Target, an FeS cluster biogenesis domain-containing protein: MKYLIDAIMDIAKENPDGFTIELSTLLKVEKGFSIAYKETQNCFGVDGLEIVIEHAKRHGNVVGGWLNEDNNLFYFDSVKILEDEREAIRLGIENEQIAIFDLTNLRLIKL

Starting binder, a 120-residue nanobody (VHH): QVQLVESGGGMVQPGGSLRLSCAASGFTFSEYGMSWVRRAPGKGPEWVSTISGRYGIIDYADSVKGRFTISRDNAKNTLYLQMNSLKPEDTALYYCAKEYSSSPVVFYYWGQGTQVTVSS

Predicted starting complex, target first:
Amino acid sequence: MKYLIDAIMDIAKENPDGFTIELSTLLKVEKGFSIAYKETQNCFGVDGLEIVIEHAKRHGNVVGGWLNEDNNLFYFDSVKILEDEREAIRLGIENEQIAIFDLTNLRLIKL
Amino acid sequence: QVQLVESGGGMVQPGGSLRLSCAASGFTFSEYGMSWVRRAPGKGPEWVSTISGRYGIIDYADSVKGRFTISRDNAKNTLYLQMNSLKPEDTALYYCAKEYSSSPVVFYYWGQGTQVTVSS
């Protein structure tokens, strides 16, 4: 856990605009739709990341992160990656998200 | 629909204290991050403090650390800001904000604000 937290914090430092990584490999996820789980909403900093990692291991095994420029805190999400847009939209609504992210086309889909 | 109603503002002398409240409705309060943001006369919005939803993770702007305390009461759907050792530069309209959760962006729903005036 500590080593994994340190590795992801290093990735966050280099990627303030955002990143999405698979936990088992720490490789970038570049395709599909990213849907945040509502259970890890608004997690930030090292304490938030620890929570997000534990959730992701039990669910989608993918973590997203970005710098919130409004408060300069680094936020993290446990996310699910889906290939089908209709299913992604449904999951986003189920998780009370106002948007989901299309990693393939680098666009925000408002729900 | 989301409603946020701030209260507890007023006039105090420097060094005084105030406690702001924000009554929330229209969403599952305990699941969402909440923030205090302030707008001083002639200035843009300045983030004050954030408390995360389920896990209660807290941080503050450097200008208020050690003086202000954010807290929430999930049973009452109420957010609080305890402000101690107030200074004239804390004079502002204070807004309660709900975070709209969407990776990789955050949007906010705002209340109407409550005025805090610190003057001798």
């Amino acid at each position: 856990m500590k080593y994994l937290i340190d590795a992801i914090m290093d990735i966050a430092k280099e990627n303030p605009d955002g990143f999405t990584i698979e936990l088992s490999t720490l490789l970038k996820v570049e395709k599909g739709f990213s849907i945040a789980y509502k259970e890890t909403q608004n997690c930030f900093g090292v304490d938030g990341l620890e929570i997000v990692i534990e959730h992701a291991k039990r669910h989608g095994n993918v973590v997203g992160g970005w710098l919130n420029e409004d408060n300069n805190l680094f936020y993290f999400d446990s996310v699910k990656i889906l290939e089908d847009e209709r299913e992604a939209i449904r999951l986003g609504i189920e998780n009370e998200q106002i948007a989901i992210f299309d990693l393939t086309n680098l666009r925000l889909i408002k729900l | 629909q989301v409603q946020l109603v701030e209260s507890g503002g007023g006039m105090v002398q420097p060094g005084g204290s105030l406690r702001l409240s924000c009554a929330a409705s229209g969403f599952t309060f305990s699941e969402y991050g909440m923030s205090w943001v302030r707008r001083a006369p002639g200035k843009g919005p300045e983030w004050v403090s954030t408390i995360s939803g389920r896990y209660g993770i807290i941080d503050y702007a450097d200008s208020v650390k050690g003086r202000f305390t954010i807290s929430r009461d999930n049973a009452k759907n109420t957010l609080y800001l305890q402000m101690n050792s107030l200074k004239p530069e804390d004079t502002a309209l204070y807004y309660c904000a709900k975070e709209y959760s969407s990776s990789p962006v955050v949007f906010y729903y705002w209340g109407q604000g409550t005025q805090v005036t610190v003057s001798s």

The site is built from loops, strands and parts of helices. The binder's CDR1 and CDR2 meet the target loop from Glu39 to Phe44, and CDR2 reaches on to the helix carrying Asp47 and Ile51. CDR3 covers the target's strand residues Trp66, Asn68, Tyr75 and Leu108, along with Ile98 in a nearby loop.

All structures and binding effects here come from computation, with nothing measured. Residues are numbered sequentially along each chain, without an antibody scheme. Each trial is made from and compared with the template, meaning the best design so far.

## Trial 1: Y32K

Y32K scores far below the starting design. In CDR1, Tyr32 rests against the target's Gln41 and hydrogen bonds to its Glu96. Lysine could in principle pair with that glutamate, but the variant cannot be placed reliably on the target. A flexible charged chain is probably a poor substitute for a ring that both packs and positions a hydroxyl.

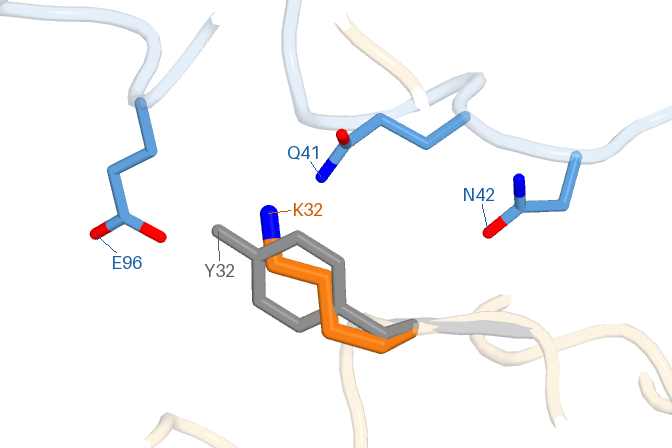
Y32K laid onto the template's pose, with the old side chain in gray, the new one in orange and target residues Gln41, Asn42 and Glu96 in blue. Each close-up shows one of several predicted models, with close polar atoms joined by dashes; the text follows the consensus of the predictions, so the two can differ.

## Trial 2: G33K

G33K is predicted to be very harmful. Gly33 of CDR1 hydrogen bonds through its backbone to the target's Asn42, and with lysine there is no dependable model of the complex. So close an approach by the backbone may leave little room for a long side chain.

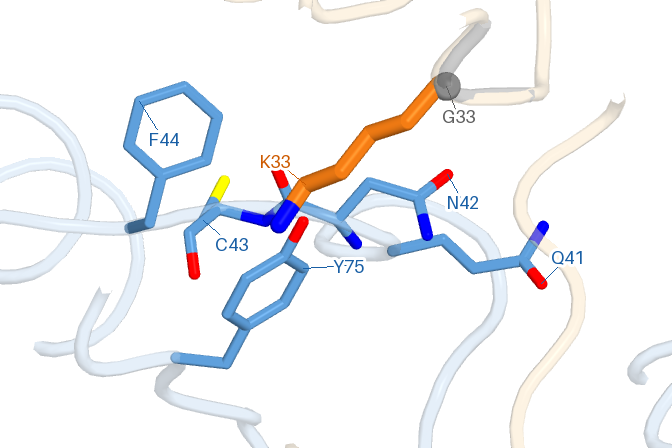
G33K laid onto the template's pose, near target residues Gln41, Asn42, Phe44 and Tyr75.

## Trial 3: Y32L+S103H

With Y32L+S103H, the binder is predicted to bind much more weakly. Leucine cannot supply the hydrogen bond from Tyr32 to the target's Glu96, while histidine adds bulk in CDR3, where Ser103 lies against the target's Trp66. The variant's placement is uncertain, and either mutation or both could be responsible.

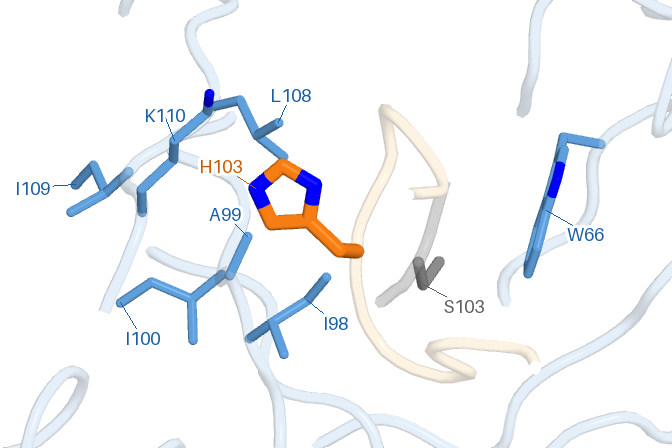
S103H laid onto the template's pose, with target residues including Trp66, Ile98 and Leu108.

## Trial 4: V105A

V105A scores far below the template. Val105 in CDR3 makes a hydrophobic contact with the target's Leu108. No convincing bound arrangement emerges for the alanine variant, which suggests that the valine's extra methyl groups help seat CDR3 on this strand.

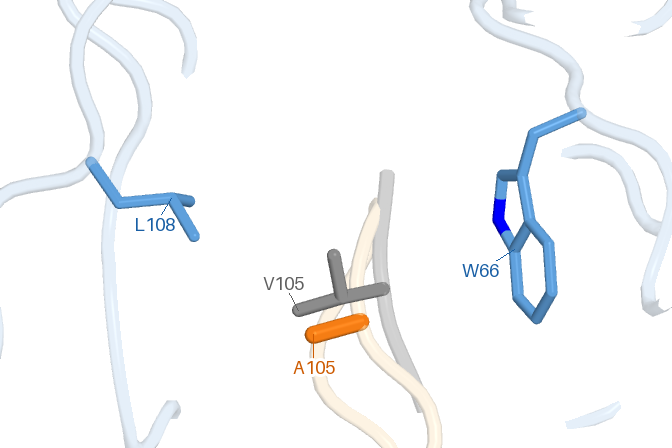
V105A beside target residues Trp66 and Leu108.

## Trial 5: S52N

The S52N variant is predicted to bind more tightly and becomes the template. Ser52 in CDR2 simply lies against the target's Asn42, whereas Asn52 hydrogen bonds to the target backbone at Gln41 and Asn42. The longer side chain, with an amide that can both donate and accept, appears to reach polar groups that serine leaves unused.

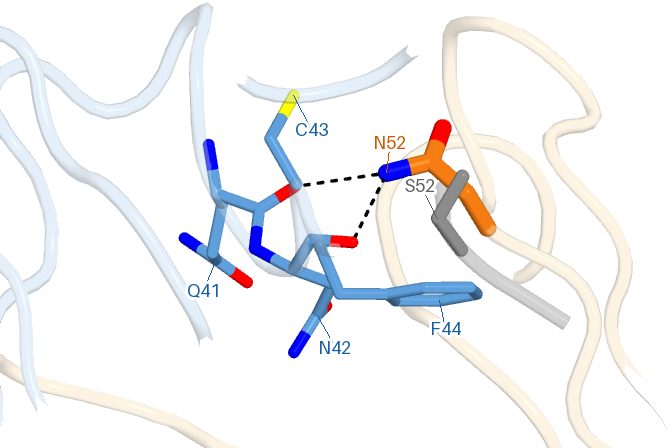
S52N beside target residues Gln41, Asn42, Cys43 and Phe44.

## Trial 6: I57W

I57W is predicted to be strongly harmful. In the template, Ile57 of CDR2 sits against the target's Phe44, Asp47 and Ile51. Tryptophan keeps the helix contacts and adds the target's Cys43 and Gly48, but leaves Phe44.

Elsewhere, binder Pro104 loses the target's Trp66, binder Ser101 rearranges its hydrogen bonds, and binder Glu31 comes near the like charge of the target's Glu96. The large ring may be shifting the whole binder, at a cost its new contacts do not repay.

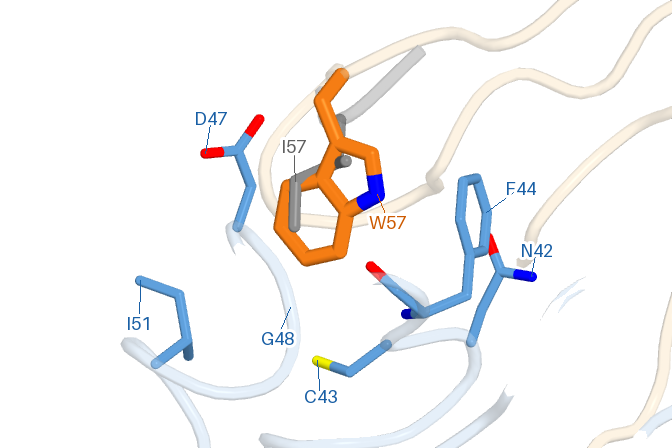
I57W among target residues Cys43, Phe44, Asp47, Gly48 and Ile51.

## Trial 7: E99W

E99W scores below the template. Glu99, at the start of CDR3, lies against the target's Tyr75 and hydrogen bonds to it. Tryptophan only grazes that tyrosine and the target's Asn42, Asn68 and Asn71, while contact with the target's Trp66 passes from binder Pro104 to Ser101. This patch of amides and a hydroxyl seems better served by a carboxylate than by a large, mostly nonpolar ring.

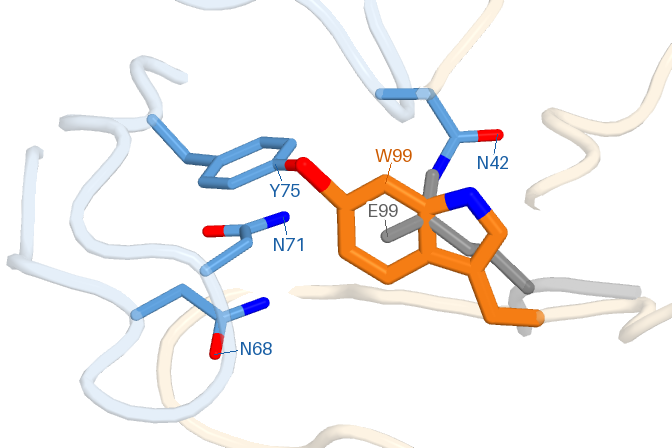
E99W with target residues Asn42, Asn68, Asn71 and Tyr75.

## Trial 8: N52H

Predicted binding is much weaker with N52H. The mutation removes the amide that bonds to the target backbone at Gln41 and Asn42, and the resulting complex is too uncertain to read. Histidine can also form hydrogen bonds, but its ring may be too bulky or present them at unsuitable angles.

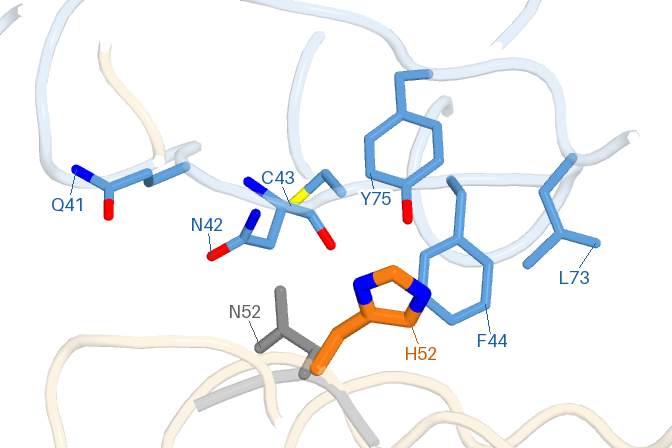
N52H laid onto the template's pose, near target residues Gln41 to Phe44, Leu73 and Tyr75.

## Trial 9: Y55D

Y55D scores far below the template. Tyr55 in CDR2 covers the target's Cys43 and Ile51 and hydrogen bonds to the backbone of its Glu39. The aspartate variant has no trustworthy bound model. A short, charged side chain would plausibly lose the nonpolar packing and sit poorly near the target's acidic Glu39 and Asp47.

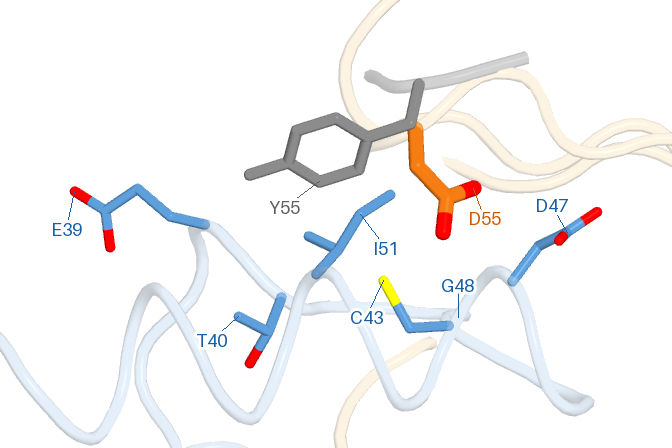
Y55D laid onto the template's pose, near target residues Glu39, Cys43, Asp47 and Ile51.

## Trial 10: P104G+V106S

P104G+V106S is predicted to be helpful, and both mutations join S52N in the template. Pro104 and Val106 of CDR3 each lean on the target's Trp66. After the change, Gly104 only brushes the target's Trp66 and Asp77, while Ser106 hydrogen bonds to its Asn68.

Nearby contacts reorganize. Binder Gly33 and Ser101 each give up a hydrogen bond to the target's Asn42, and the backbone of binder Glu99 gains one. Binder Ser102 releases the target's Ala99 backbone, binder Tyr100 meets the target's Gln41, and binder Glu31 approaches the like-charged target Glu96. A more flexible, more polar CDR3 may settle better overall, but neither mutation can be credited alone.

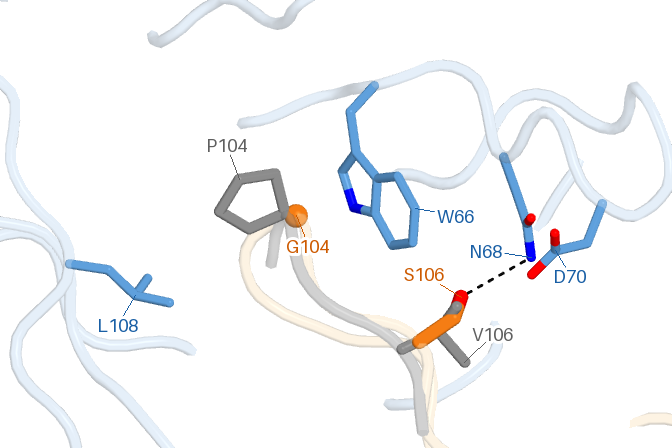
P104G+V106S with target residues Trp66, Asn68, Asp70 and Leu108.

## Trial 11: Y100G

Y100G scores above the template and is carried forward. Tyr100 in CDR3 touches the target's Gln41, Gln97 and Ile98, with hydrogen bonds to Gln97 and the Ile98 backbone. Glycine gives these up and bonds through its own backbone to the target's Asn42, while binder Glu99 and Ser101 lose their backbone bonds to that residue.

In CDR1, Gly33 regains its bond to the target's Asn42, and Glu31 picks up contact with the target's Lys38 and a backbone hydrogen bond to its Gln41. Despite its own contacts, the tyrosine may have been holding the neighboring loops out of a better fit.

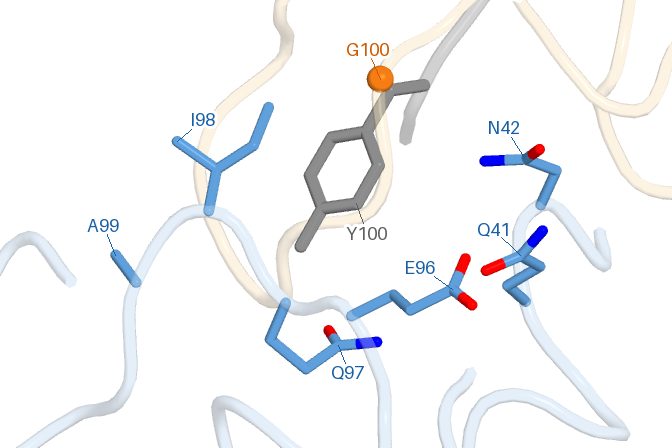
Y100G with target residues Gln41, Asn42, Gln97 and Ile98.

## Trial 12: G104I

G104I is predicted to be harmful. Where Gly104 hardly meets the target, isoleucine reaches the target's hydrophobic Phe101 and Leu108. However, the adjacent binder residue Ser103 loses its hydrogen bond to the target's Asp77. A branched side chain may restrict this part of CDR3 in a way that outweighs the added packing.

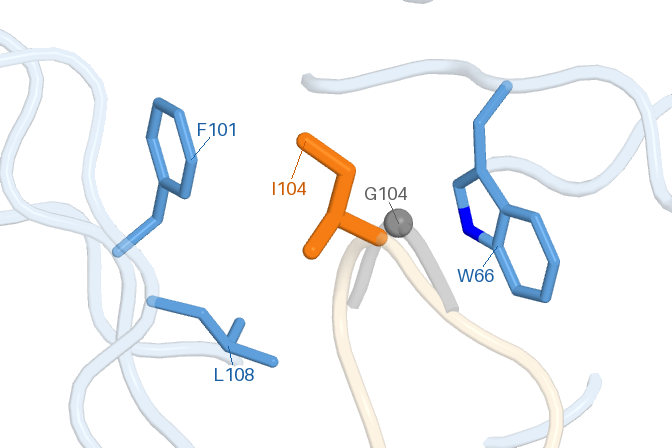
G104I with target residues Trp66, Phe101 and Leu108.

## Trial 13: N52D

The N52D variant is predicted to bind far more weakly, and its position on the target is unresolved. Aspartate is nearly the same shape as asparagine, but it is negatively charged and lacks the amide's hydrogen bond donor. This suggests that binder Asn52 donates to backbone carbonyls at the target's Gln41 and Asn42, which a carboxylate would repel.

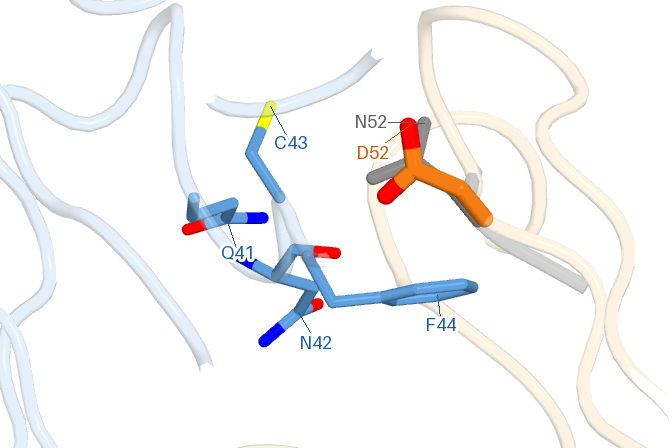
N52D laid onto the template's pose, beside target residues Gln41, Asn42, Cys43 and Phe44.

## Trial 14: I58T+S103N

Together, I58T+S103N score below the template. Position 58 in CDR2 only skims the target's Phe44 with either side chain. In CDR3, Ser103 nestles against the target's Asp77 and hydrogen bonds to it. Asn103 instead bonds to the target's Ser34 and holds Asp77 through its own backbone, while binder Ser101 loses its bond to the target's Gln97. The contact changes point toward position 103, although an effect of I58T cannot be excluded.

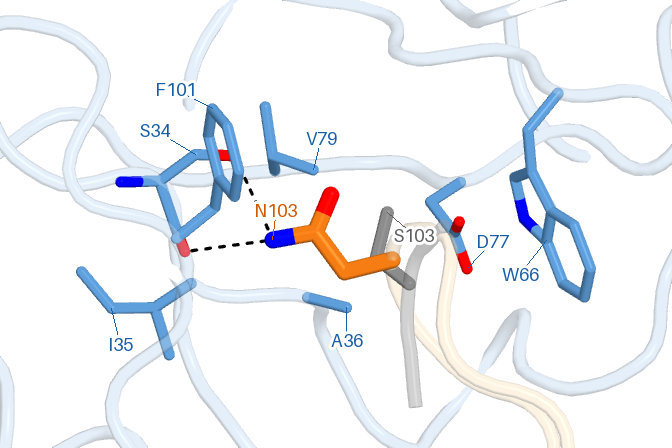
S103N with target residues including Ser34, Ala36, Trp66 and Asp77.

## Trial 15: Y55H+S103N

Y55H+S103N is predicted to be very harmful. His55 keeps the tyrosine's target partners, namely the Glu39 backbone, Cys43 and Ile51, so its own contacts do not explain the drop. Asn103 reaches the target's Ser34 backbone and Ala36, and again uses its own backbone to bond to the target's Asp77.

Binder Ser102 gains a bond to that aspartate, but binder Asn52 loses its bond to the target's Gln41, and binder Ser101 trades hydrogen bonds with the target's Gln97 and Ile98 for simple contact with Gln97. Binder Arg54 also nears the target's positive Lys38. The cost may be spread across both loops and cannot be assigned to one mutation.

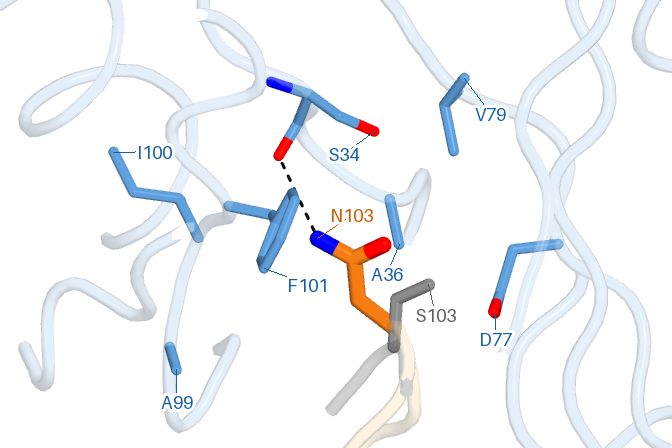
S103N with target residues including Ser34, Ala36, Asp77 and Phe101.

## Trial 16: Y55D+S103G

Y55D+S103G scores far below the template. The pair removes both the Tyr55 ring from the target's Cys43 and Ile51 and the Ser103 hydroxyl from its Asp77, and no reliable complex results. Y55D alone has a similar predicted effect in trial 9, so little can be concluded about S103G.

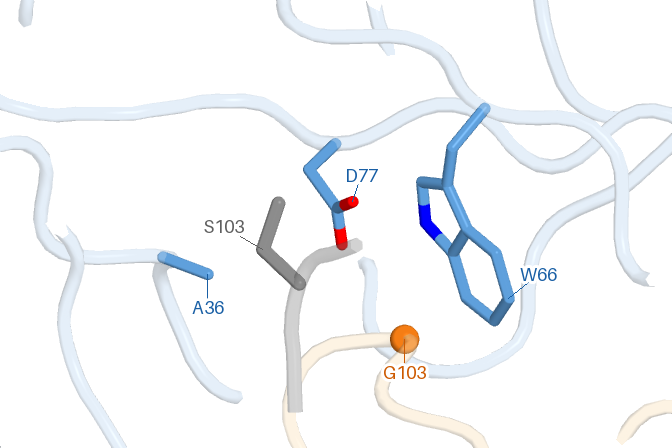
S103G laid onto the template's pose, near target residues Ala36, Trp66 and Asp77.

## Trial 17: Y55I+S106V

With Y55I+S106V, the binder is predicted to bind much more weakly. Ile55 still meets the target's Ile51 but loses its Cys43 and the bond to its Glu39 backbone. Ser106, which in this template touches the target's Trp66 and hydrogen bonds to its Asp70, gives way to a valine lying against the target's Asn68 and Tyr75.

Binder Glu99 gains a bond to the target's Asn42, but binder Ser103 loses its packing against the target's Asp77, and binder Arg54 approaches the like-charged target Lys38. Each mutation removes a hydrogen-bonding hydroxyl, so both may contribute.

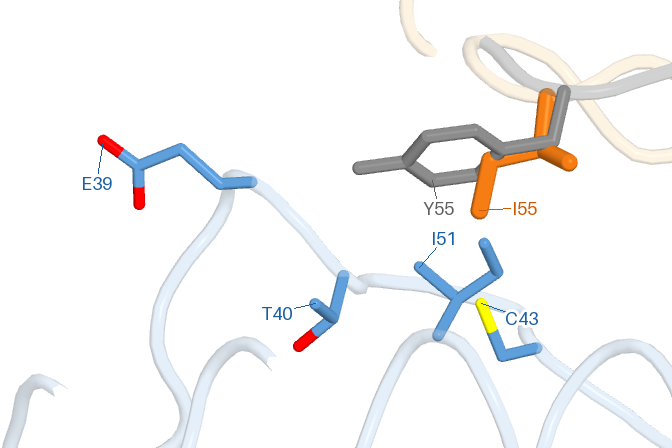
Y55I with target residues Glu39, Thr40, Cys43 and Ile51.

## Trial 18: G100R

G100R is predicted to be strongly harmful. The backbone bond from Gly100 to the target's Asn42 is replaced by an arginine bond to the target's Glu96 backbone and contact with its Ile98. Binder Ser101 loses its hydrogen bonds to the target's Gln41, Gln97 and Ile98 and turns to its Asn42 and Trp66, while binder Ser102 takes up Gln97. As with tyrosine, a large side chain here seems to make contacts at its neighbors' expense.

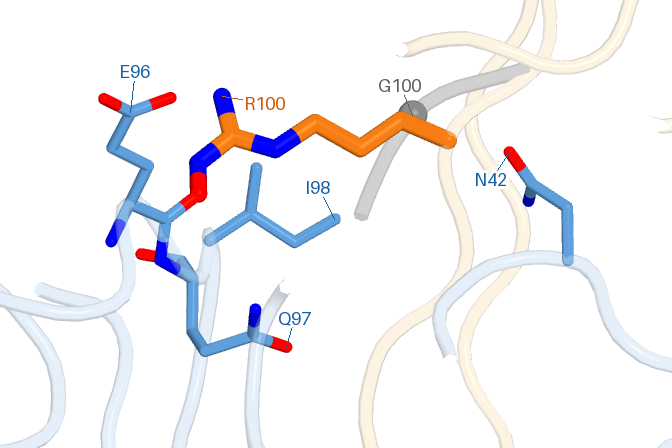
G100R with target residues Asn42, Glu96, Gln97 and Ile98.

## The best design and what the predictions favor

The best design is the template from trial 11, S52N+Y100G+P104G+V106S. It scores far above the starting design, and its interface is predicted with confidence.

Final sequence: QVQLVESGGGMVQPGGSLRLSCAASGFTFSEYGMSWVRRAPGKGPEWVSTINGRYGIIDYADSVKGRFTISRDNAKNTLYLQMNSLKPEDTALYYCAKEGSSSGVSFYYWGQGTQVTVSS

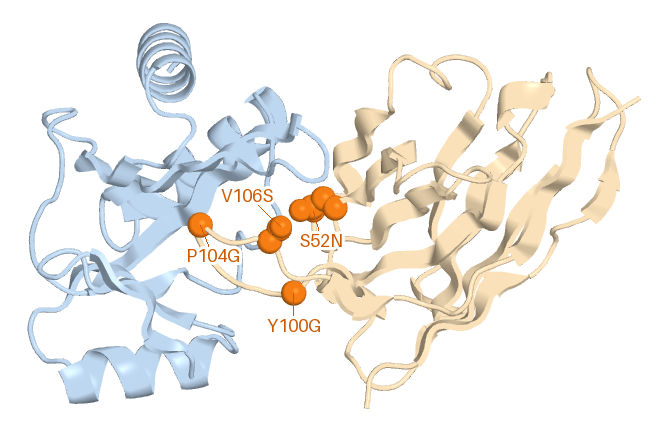
The whole final complex, with the target in pale blue, the binder in pale orange and the side chains that differ from the start as orange spheres.

Around the target's Gln41 and Asn42, the predictions favor close, well-matched hydrogen bonding. That means asparagine at binder position 52, ahead of serine and far ahead of histidine or aspartate, and glycine at 33 and 100, where the backbone makes the contact. Tyrosine is favored at binder positions 32 and 55, where it combines packing with a hydrogen bond.

The hydrophobic contacts favor medium-sized branched side chains, with binder Ile57 on the target's Phe44 and binder Val105 on its Leu108. Elsewhere in CDR3, the models prefer Glu99 facing the target's Tyr75, and glycine at 104. Serines at 103 and 106 suit the target's Asp77 and Asp70, though these positions are only varied alongside other mutations.

The predictions argue against large side chains at binder positions 33 and 100, tryptophan at 57 or 99, negative charge at 52 or 55, and removing the Tyr32 ring or trimming Val105. Across this site, they favor residues that preserve the surrounding hydrogen bonds over bulkier ones that add contacts of their own.